# Shaping an antibody against a DUF1541 protein

A phenylalanine on a β-strand gave this site its character, offering an aromatic surface among aliphatic and charged neighbors. It belonged to the target, a DUF1541 domain-containing protein from Melissococcus plutonius.

Target sequence: MGKLKVGDQVILKADHMPGMKGAKASIIAAKLSNVYQITYTPTNGDSQVTHHKWIIQEEIRKAPKENYLLPSGYEFTCLATHMPHMYLSKAIIENGRFDIAYQVVYEPVNGGGKLMQHKWFIDEEFDMPK

Starting antibody Fv: VH: EVQLQESGPSLVKPSQTLSLTCSVTGDSITSNYWSWIRKFPGNKLEYMGYIELDGGTFYHPSLKSRISITRDTSKNQHYLQLSSVTTEDTATYYCANLLRDYWGEGTLVTVSA VL: DIVLTQSPATLSVTPGDSVSLSCRASQSIDYSLHWYQQKSHESPRLLIKYADERVSGIPSRFSGSGSGTDFTLSINSVETEDFGMYFCQQALTRHRTFGGGTKLEIK

Predicted complex (target, then binder):
């Protein structure tokens, strides 16, 4: 894996959104934090979403300390707005790691040239462009 | 390819300051966080601290009064300073990127009168 | 501080044997446990991260298991290149701590 700093170009390996996998992306933010995979219950009554990657420490309401990883099963109110109906949802930590979280702007594959922003990714979710 | 190389004196007298340089090639030091780890005689490893993307630092509590980690982004180098050394600080010192598992070769520093 | 206790301190085996190395934490660290290998005159090398995630390029004979306080590194059919030191490291806290190591040596 090469350099990963603001302004760098990458290819997305993740497929969380339509057209995301294989899309060209530019890194627009990088933040060292605790990053978490979560289960959350959308605020509109939809079924739970499991295995959502990634939420950062700063998006957990009333988190007790930033210098410790929160354990699996920790219940919290999510402050993230990454997905519809996520803000203020009840959520549970599945796992966590101390890592660099990246925000990107990308052009979805077959998206007609429209640019989208998405957060958060870790470096394992990127490939280098050819 | 990312490479890390430690440099500095191999012999330091007690009460002096141990100073080491980590030179990084193949990546910018502002794109990640960079750690110092040391290995004592007897194979005991100790995490010392890190410097991160914005220049913020974290130090192991047991070393906090004696340790300083700094950087020079124009030279793509970061530095370890450990003050008031004793013979207990004799160790092989590594700089590392723990997210990507890049390590320098390590440099033995002996603290001896 | 979180103390990691590795056992045994030394494990003497013949190539082809299968072995298990133990790491016990003084308090729960959930999955935040890494395994490193260090051969003589080399830098440490990450084998397993977060208890059971094998790092890319690490042979499949290495596997990790456990959570909470009890963790195991398994090596199925030890090869001559595997002899050396093995360290566990907790990554729950920013000032990570290492176990005392297990020396894997030829019988």
């Amino acid at each position: 894996m090469g350099k990963l700093k603001v302004g760098d170009q990458v290819i997305l390996k993740a497929d969380h959104m339509p057209g995301m996998k294989g899309a060209k992306a530019s890194i627009i933010a990088a933040k060292l934090s605790n990053v978490y995979q979560i289960t959350y219950t959308p605020t509109n009554g939809d079924s739970q979403v499991t295995h959502h990657k990634w939420i950062i420490q700063e998006e957990i309401r009333k988190a007790p300390k930033e210098n410790y990883l929160l354990p699996s099963g920790y219940e919290f109110t999510c402050l993230a707005t990454h997905m519809p109906h996520m803000y203020l949802s009840k959520a549970i930590i599945e796992n966590g790691r101390f890592d660099i979280a990246y925000q990107v702007v990308y052009e979805p594959v077959n998206g007609g040239g429209k640019l989208m922003q998405h957060k958060w990714f870790i470096d394992e979710e990127f490939d280098m462009p050819k | 390819e990312v490479q890390l190389q430690e440099s500095g004196p191999s012999l330091v007298k007690p009460s002096q300051t141990l100073s080491l340089t980590c030179s990084v090639t193949g990546d910018s030091i502002t794109s990640n966080y960079w750690s110092w780890i040391r290995k004592f005689p007897g194979n005991k490893l100790e995490y010392m601290g890190y410097i991160e993307l914005d220049g913020g630092t974290f130090y192991h509590p047991s070393l906090k009064s004696r340790i300083s980690i700094t950087r020079d982004t124009s030279k793509n180098q970061h530095y370890l300073q450990l003050s008031s050394v004793t013979t207990e600080d004799t160790a092989t010192y590594y700089c590392a990127n723990l997210l990507r598992d890049y390590w320098g070769e390590g440099t033995l520093v002996t603290v001896s009168a | 501080d979180i103390v990691l206790t590795q056992s045994p301190a030394t494990l003497s085996v013949t190539p082809g044997d299968s072995v298990s190395l133990s790491c016990r934490a003084s308090q729960s660290i959930d999955y935040s446990l890494h395994w490193y290998q260090q051969k003589s005159h080399e830098s440490p090398r990450l084998l397993i991260k977060y208890a059971d995630e094998r790092v890319s390029g690490i042979p499949s004979r290495f596997s990790g298991s456990g959570s909470g306080t009890d963790f195991t590194l398994s090596i199925n059919s030890v090869e001559t290149e595997d002899f050396g030191m093995y360290f566990c490291q907790q990554a729950l806290t920013r000032h990570r701590t290492f176990g005392g190591g297990t020396k894997l040596e030829i019988k």

Residues were numbered sequentially along each chain, not by an antibody convention. Antibody residues are labelled heavy or light. Every structure and binding outcome here came from a model, and none was measured. Each mutant was built on and compared with the working design, the best one so far.

## 1. Heavy S28T; light Y31E, E53A, R94S

Light R94 had hydrogen-bonded to target N34 and the E66 backbone while lying against N67 and F98. Light E53 had formed a salt bridge with target R97, light Y31 had grazed target S72, and heavy S28 had lacked a steady partner.

The mutant underperformed severely in silico and was discarded. It could not be placed confidently on the target. Removing the salt bridge and the long arginine together may have cost too much anchoring.

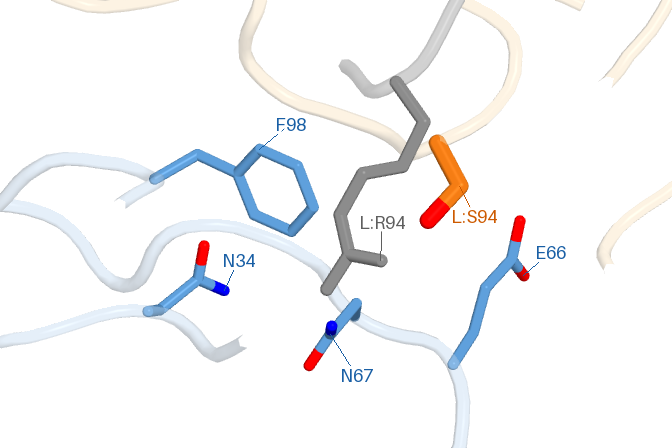
Light R94S near target N34, E66, N67 and F98, with the old side chain gray, the new one orange and target residues blue. In every panel, a dashed line is a polar contact in that particular model; the text goes by what most predictions agree on, which may be fewer bonds.

## 2. Heavy E52Y, Y102K; light D30S, T93L

Light D30 had hydrogen-bonded to the side chain and backbone of target S72, and heavy E52 had rested against target L32. Heavy Y102 had skimmed target M1, and light T93 target N67 and Y68.

These substitutions were predicted to be very harmful and were dropped. Light S30 met target P71 but lost the S72 bonds, perhaps because serine reaches less far than aspartate. Heavy-chain contacts with target K5, F98 and I100 were also lost, suggesting wider disruption.

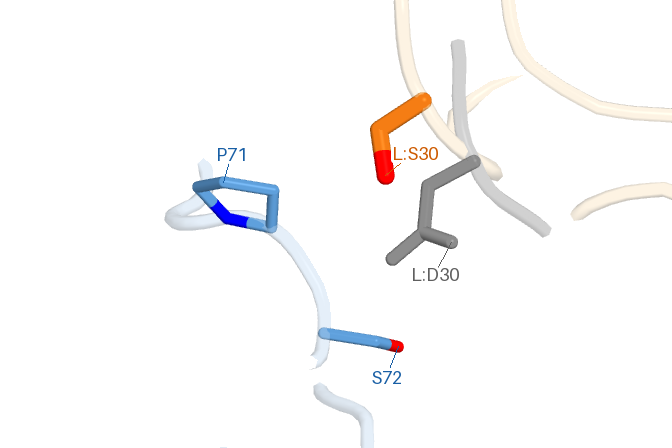
Light D30S beside target P71 and S72.

## 3. Light T93S

Light T93, in CDR-L3, had only brushed target N67 and Y68.

The mutant outperformed the starting antibody in silico and became the working design. Light S93 settled against target Y68, as did neighboring light L92. Removing threonine's branching methyl group probably let the loop approach the ring more closely.

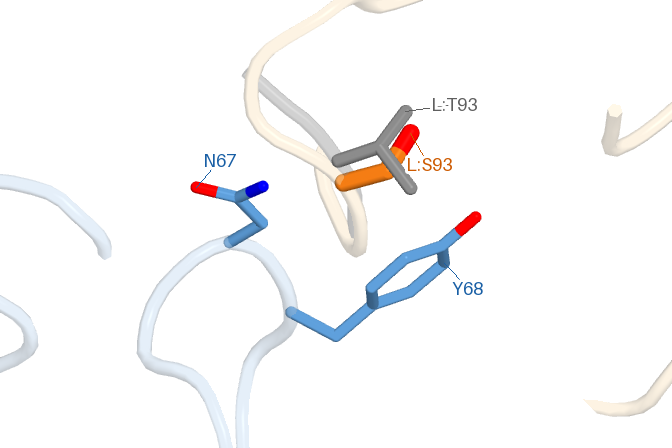
Light T93S beside target N67 and Y68.

## 4. Heavy N32T, F58L; light Y31N, L92Y

Light L92 had lain against target Y68 and L69, with a backbone-to-backbone hydrogen bond to L69. Heavy N32 had contacted target I100, while heavy F58 and light Y31 had lacked steady partners.

The set was predicted to be helpful, and all four substitutions were carried forward. Light Y92 preserved the leucine's contacts and added a hydrogen bond to the target L69 backbone, and light I2 reached target Y68. Heavy T32, heavy L58 and light N31 made little or no contact. A broad ring along the target loop was a plausible source of the gain, though its contribution was not isolated.

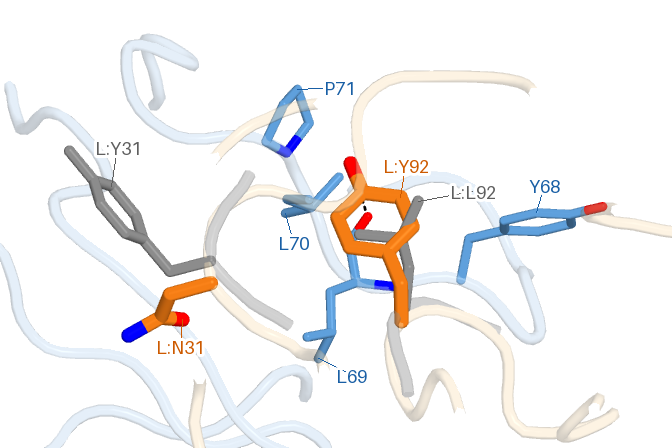
Light L92Y and Y31N with target Y68, L69, L70 and P71.

## 5. Heavy Y33F, E52Q; light Y92L, R94P

Heavy Y33 had covered target L32 and F98, with heavy E52 also on L32. Light Y92 had engaged target Y68 and L69, and light R94 had spanned target N34, N67 and F98.

In silico, this mutant underperformed, so the working design stood. The heavy replacements kept their contacts, but light L92 lost target Y68 and the extra L69 bond. Light P94 touched target N67 and Y68, giving up F98 and arginine's hydrogen bonds. Proline cannot donate such bonds, which may have contributed.

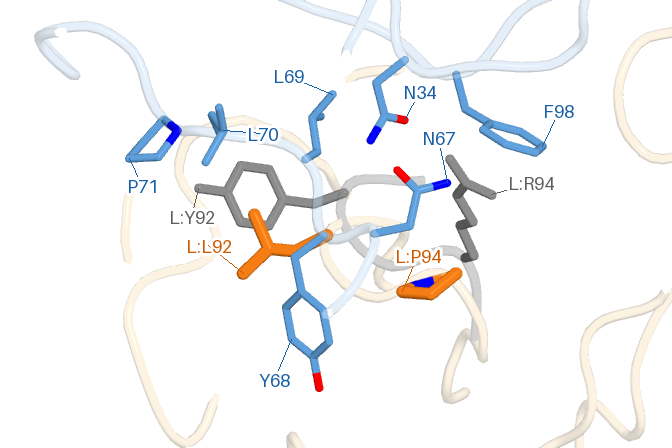
Light R94P and Y92L with target N34, N67 to P71, and F98.

## 6. Light D30E, Y92N, R94K

Light D30 had bonded to target S72, light Y92 had lined target Y68 and L69, and light R94 had bonded to target N34 and the N67 backbone.

The combination was predicted to be harmful and was set aside. Light E30 retained the S72 bonds, but light N92 kept only the backbone bond to L69. Light K94 still lay against target N67 and F98 but lost N34. Lysine conserved the charge without arginine's flat guanidinium group, and asparagine offered little nonpolar surface. Either could have mattered.

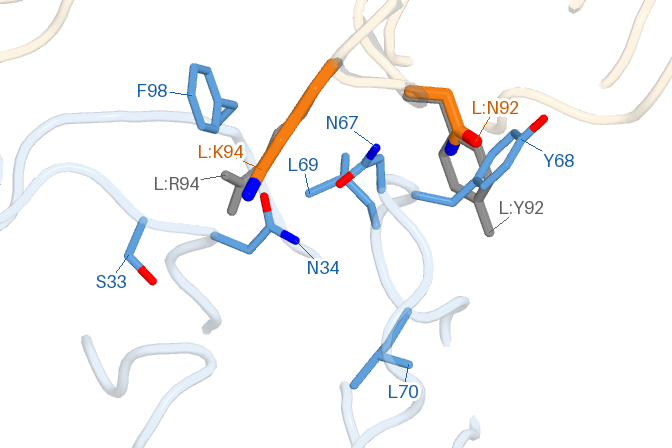
Light R94K and Y92N with target S33, N34, N67 to L70, and F98.

## 7. Heavy E52D

Heavy E52, in CDR-H2, had leaned on target L32.

Shortening it was predicted to be harmless but no improvement, and the change was not kept. Heavy D52 still reached L32, and heavy S28 picked up target K5. The extra methylene of glutamate apparently added little.

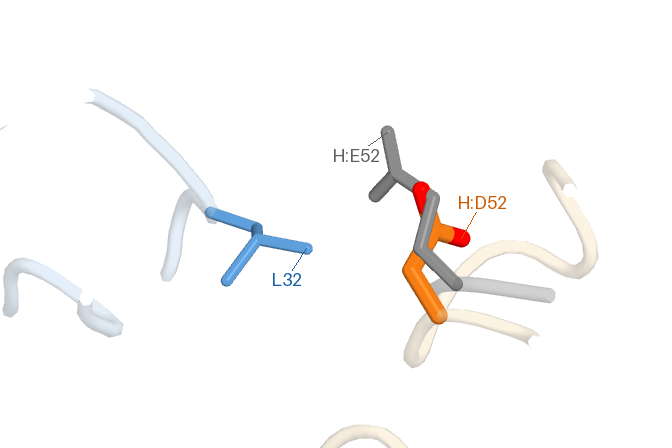
Heavy E52D beside target L32.

## 8. Heavy Y33L, E52D; light H95L

Heavy Y33 had rested on target L32 and F98, heavy E52 on target L32, and light H95 had just reached target N67.

This mutant outperformed the working design in silico and replaced it. Heavy L33 and D52 kept those contacts, while light L95 had no steady partner. Heavy R100 gained a salt bridge with target D99 and lay against D123. Since heavy E52D alone had been neutral, the gain probably involved one or both leucines, perhaps by letting the loops settle differently.

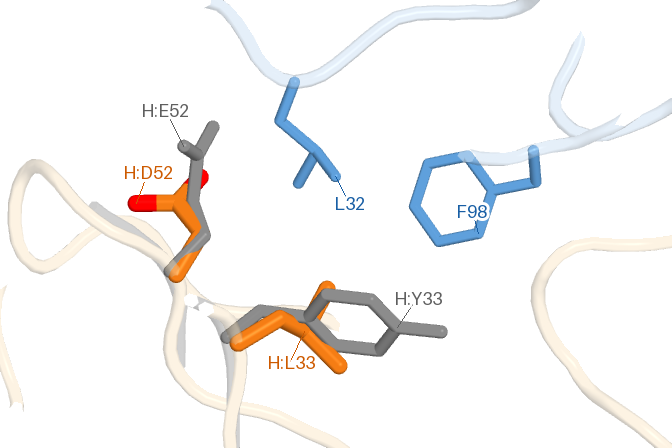
Heavy Y33L and E52D with target L32 and F98.

## 9. Heavy G26A, D27P, L33A, L99N

Heavy L33 had covered target L32 and F98, and heavy L99 target D99 and I100. Heavy D27 had contacted target K3, which heavy G26 had grazed.

The prediction was that these substitutions were harmful, and none was retained. Heavy A33 scarcely reached target L32. Heavy N99 traded its contacts for a hydrogen bond to the target F98 backbone, and heavy R100 lost a bond to target Y102. Stripping nonpolar surface from the hydrophobic patch was the likely cost.

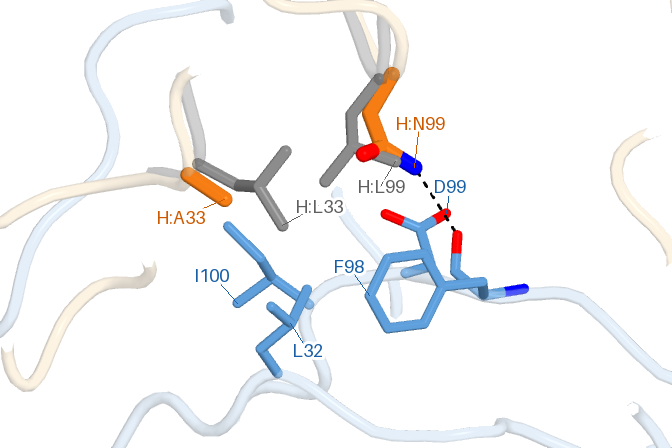
Heavy L99N and L33A with target L32, F98, D99 and I100.

## 10. Heavy L33Y, G56S, L58F; light Y92L

Heavy L33 had met target L32 and F98, heavy L58 target N67, and light Y92 target Y68 and L69. Heavy G56 had lacked a steady contact.

The mutant underperformed in silico and was not adopted. Light L92 lost the extra L69 bond, heavy F58 only skimmed N67, and the bridge from heavy R100 to target D99 disappeared. Three substitutions reversed changes from earlier improvements, so the cost could not be assigned to one.

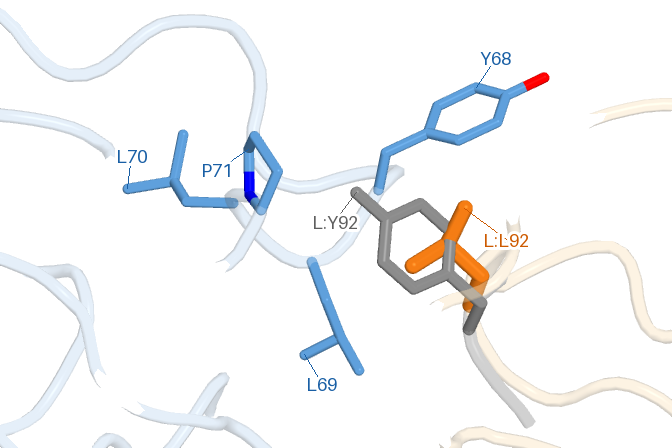
Light Y92L alongside target Y68 to P71.

## 11. Heavy D52I, L53S; light D30L, S93M

Heavy D52 and L53 had touched target L32 and I100, respectively. Light D30 had bonded to the target S72 backbone, and light S93 had sat against target Y68.

Together, the changes were predicted to be severely harmful and were rejected. Heavy S53 lost I100, light L30 exchanged its hydrogen bond for contact with target P71, and light M93 hardly touched Y68. Heavy Y50 also left target L32 and F98. Polarity and size seemed mismatched at several places at once.

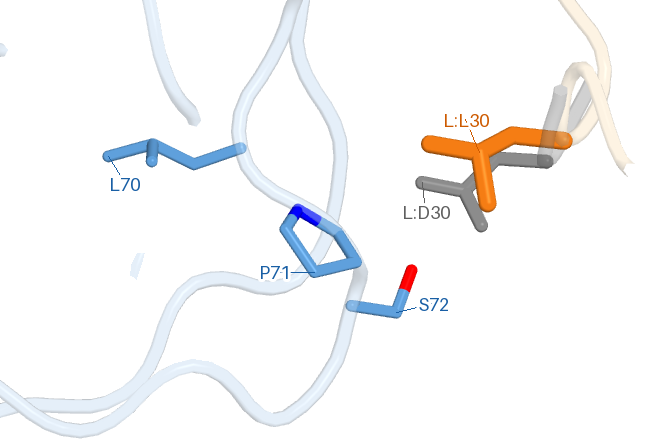
Light D30L near target L70, P71 and S72.

## 12. Heavy L99Y

Heavy L99, in CDR-H3, had nestled against target D99 and I100.

Tyrosine here was predicted to be harmful, so leucine stayed. Heavy Y99 contacted target F98 and D99 and bonded to the F98 backbone, but lost I100. Heavy L33 and Y50 lost target L32, and heavy S31 lost target K5. As with asparagine earlier, a new hydrogen bond apparently could not replace leucine's fit against I100.

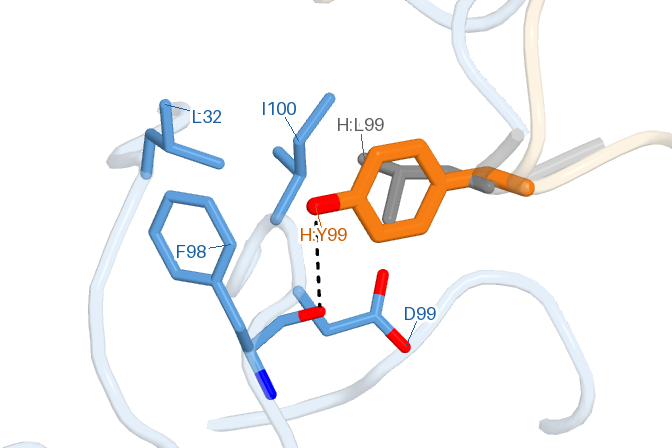
Heavy L99Y with target L32, F98, D99 and I100.

## 13. Light Y92W

Light Y92 had lain along target Y68 and L69, hydrogen-bonding to the L69 backbone.

The mutant performed about as well as the working design in silico and was not carried forward. Tryptophan spread over target Y68 through P71 and kept the backbone-to-backbone bond, but lost tyrosine's extra one. Broader coverage may have offset that loss.

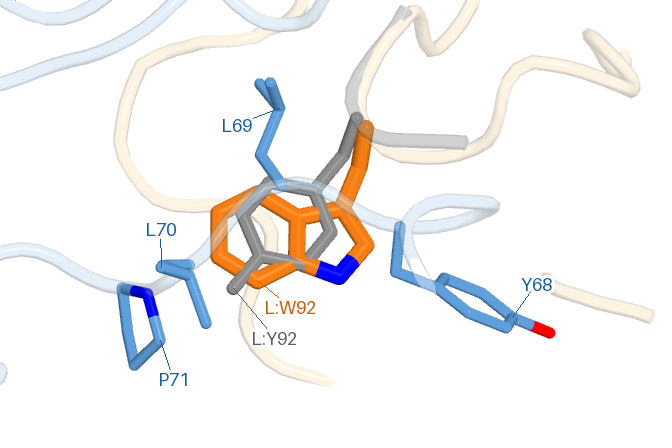
Light Y92W alongside target Y68 to P71.

## 14. Heavy Y50F

Heavy Y50 had contacted target L32 and F98.

Removing its hydroxyl was predicted to be harmless, though without benefit, and tyrosine remained. Heavy F50 kept F98, while heavy L53 took up L32. The ring seemed to be the useful part. The bridge from heavy R100 to target D99 also vanished, suggesting that it was dispensable.

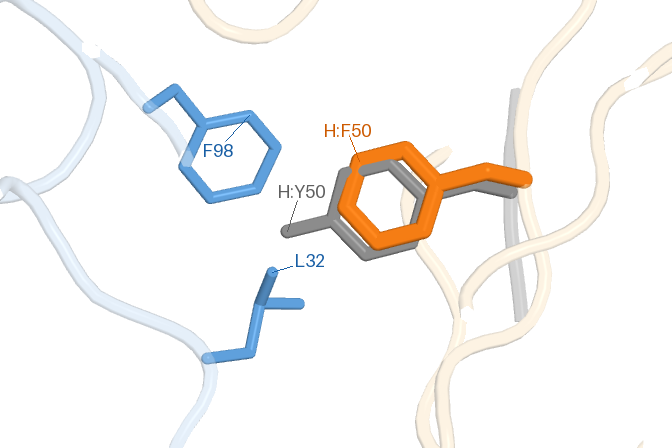
Heavy Y50F beside target L32 and F98.

## 15. Heavy D27L, Y50F, Y102I; light Y92L

Heavy D27 had touched target K3, heavy Y50 target L32 and F98, and heavy Y102 had grazed target M1 and G2. Light Y92 had lined target Y68 and L69.

This mutant underperformed in silico, leaving the working design unchanged. Light L92 again lacked the extra L69 bond, heavy I102 had no steady partner, and heavy R100 lost its bond to target Y102. Heavy Y50F had been neutral alone, so suspicion fell on the other substitutions.

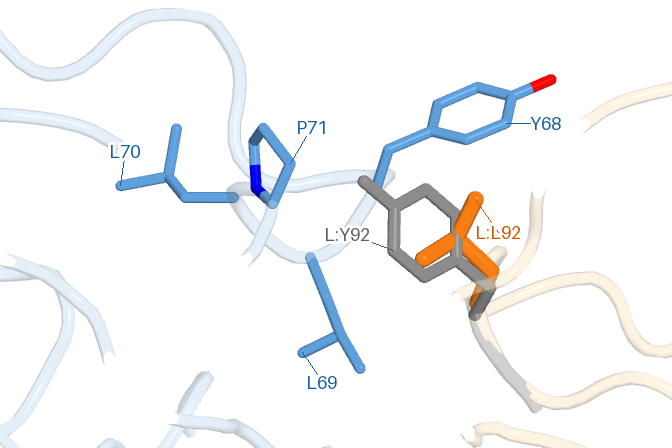
Light Y92L with target Y68, L69, L70 and P71.

## What the predictions favored

Mutant 8 was the best overall. It far outperformed the starting antibody in silico, with a confidently modelled interface. It carried heavy N32T, Y33L, E52D and F58L, and light Y31N, L92Y, T93S and H95L.

Final design: VH: EVQLQESGPSLVKPSQTLSLTCSVTGDSITSTLWSWIRKFPGNKLEYMGYIDLDGGTLYHPSLKSRISITRDTSKNQHYLQLSSVTTEDTATYYCANLLRDYWGEGTLVTVSA VL: DIVLTQSPATLSVTPGDSVSLSCRASQSIDNSLHWYQQKSHESPRLLIKYADERVSGIPSRFSGSGSGTDFTLSINSVETEDFGMYFCQQAYSRLRTFGGGTKLEIK

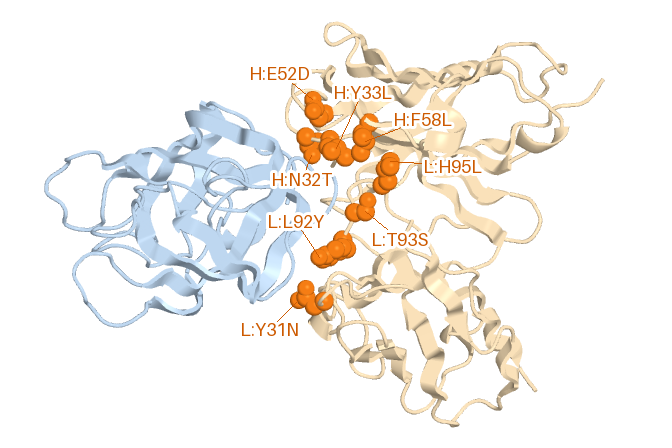
The final complex, with the target pale blue, the antibody pale orange and side chains that differ from the start as orange spheres.

Over target L32, F98 and I100, the predictions favored leucines at heavy 33, 53 and 99 and an aromatic ring at heavy 50. Along target Y68 and L69, they favored tyrosine or tryptophan at light 92 beside a small serine at light 93. The evidence was cleanest for light 93 and heavy 99, where single substitutions changed the outcome.

The favored polar partners were light D30 for target S72 and light R94 for target N34 and N67. Salt bridges joined light E53 to target R97, light K49 to target E124, and heavy R100 to target D123 and D99.

The predictions argued against tyrosine at heavy 99. More tentatively, because these changes came in groups, they disfavored asparagine there, alanine at heavy 33, serine at heavy 53, smaller residues at light 92, bulk at light 93, and replacing light D30 or R94.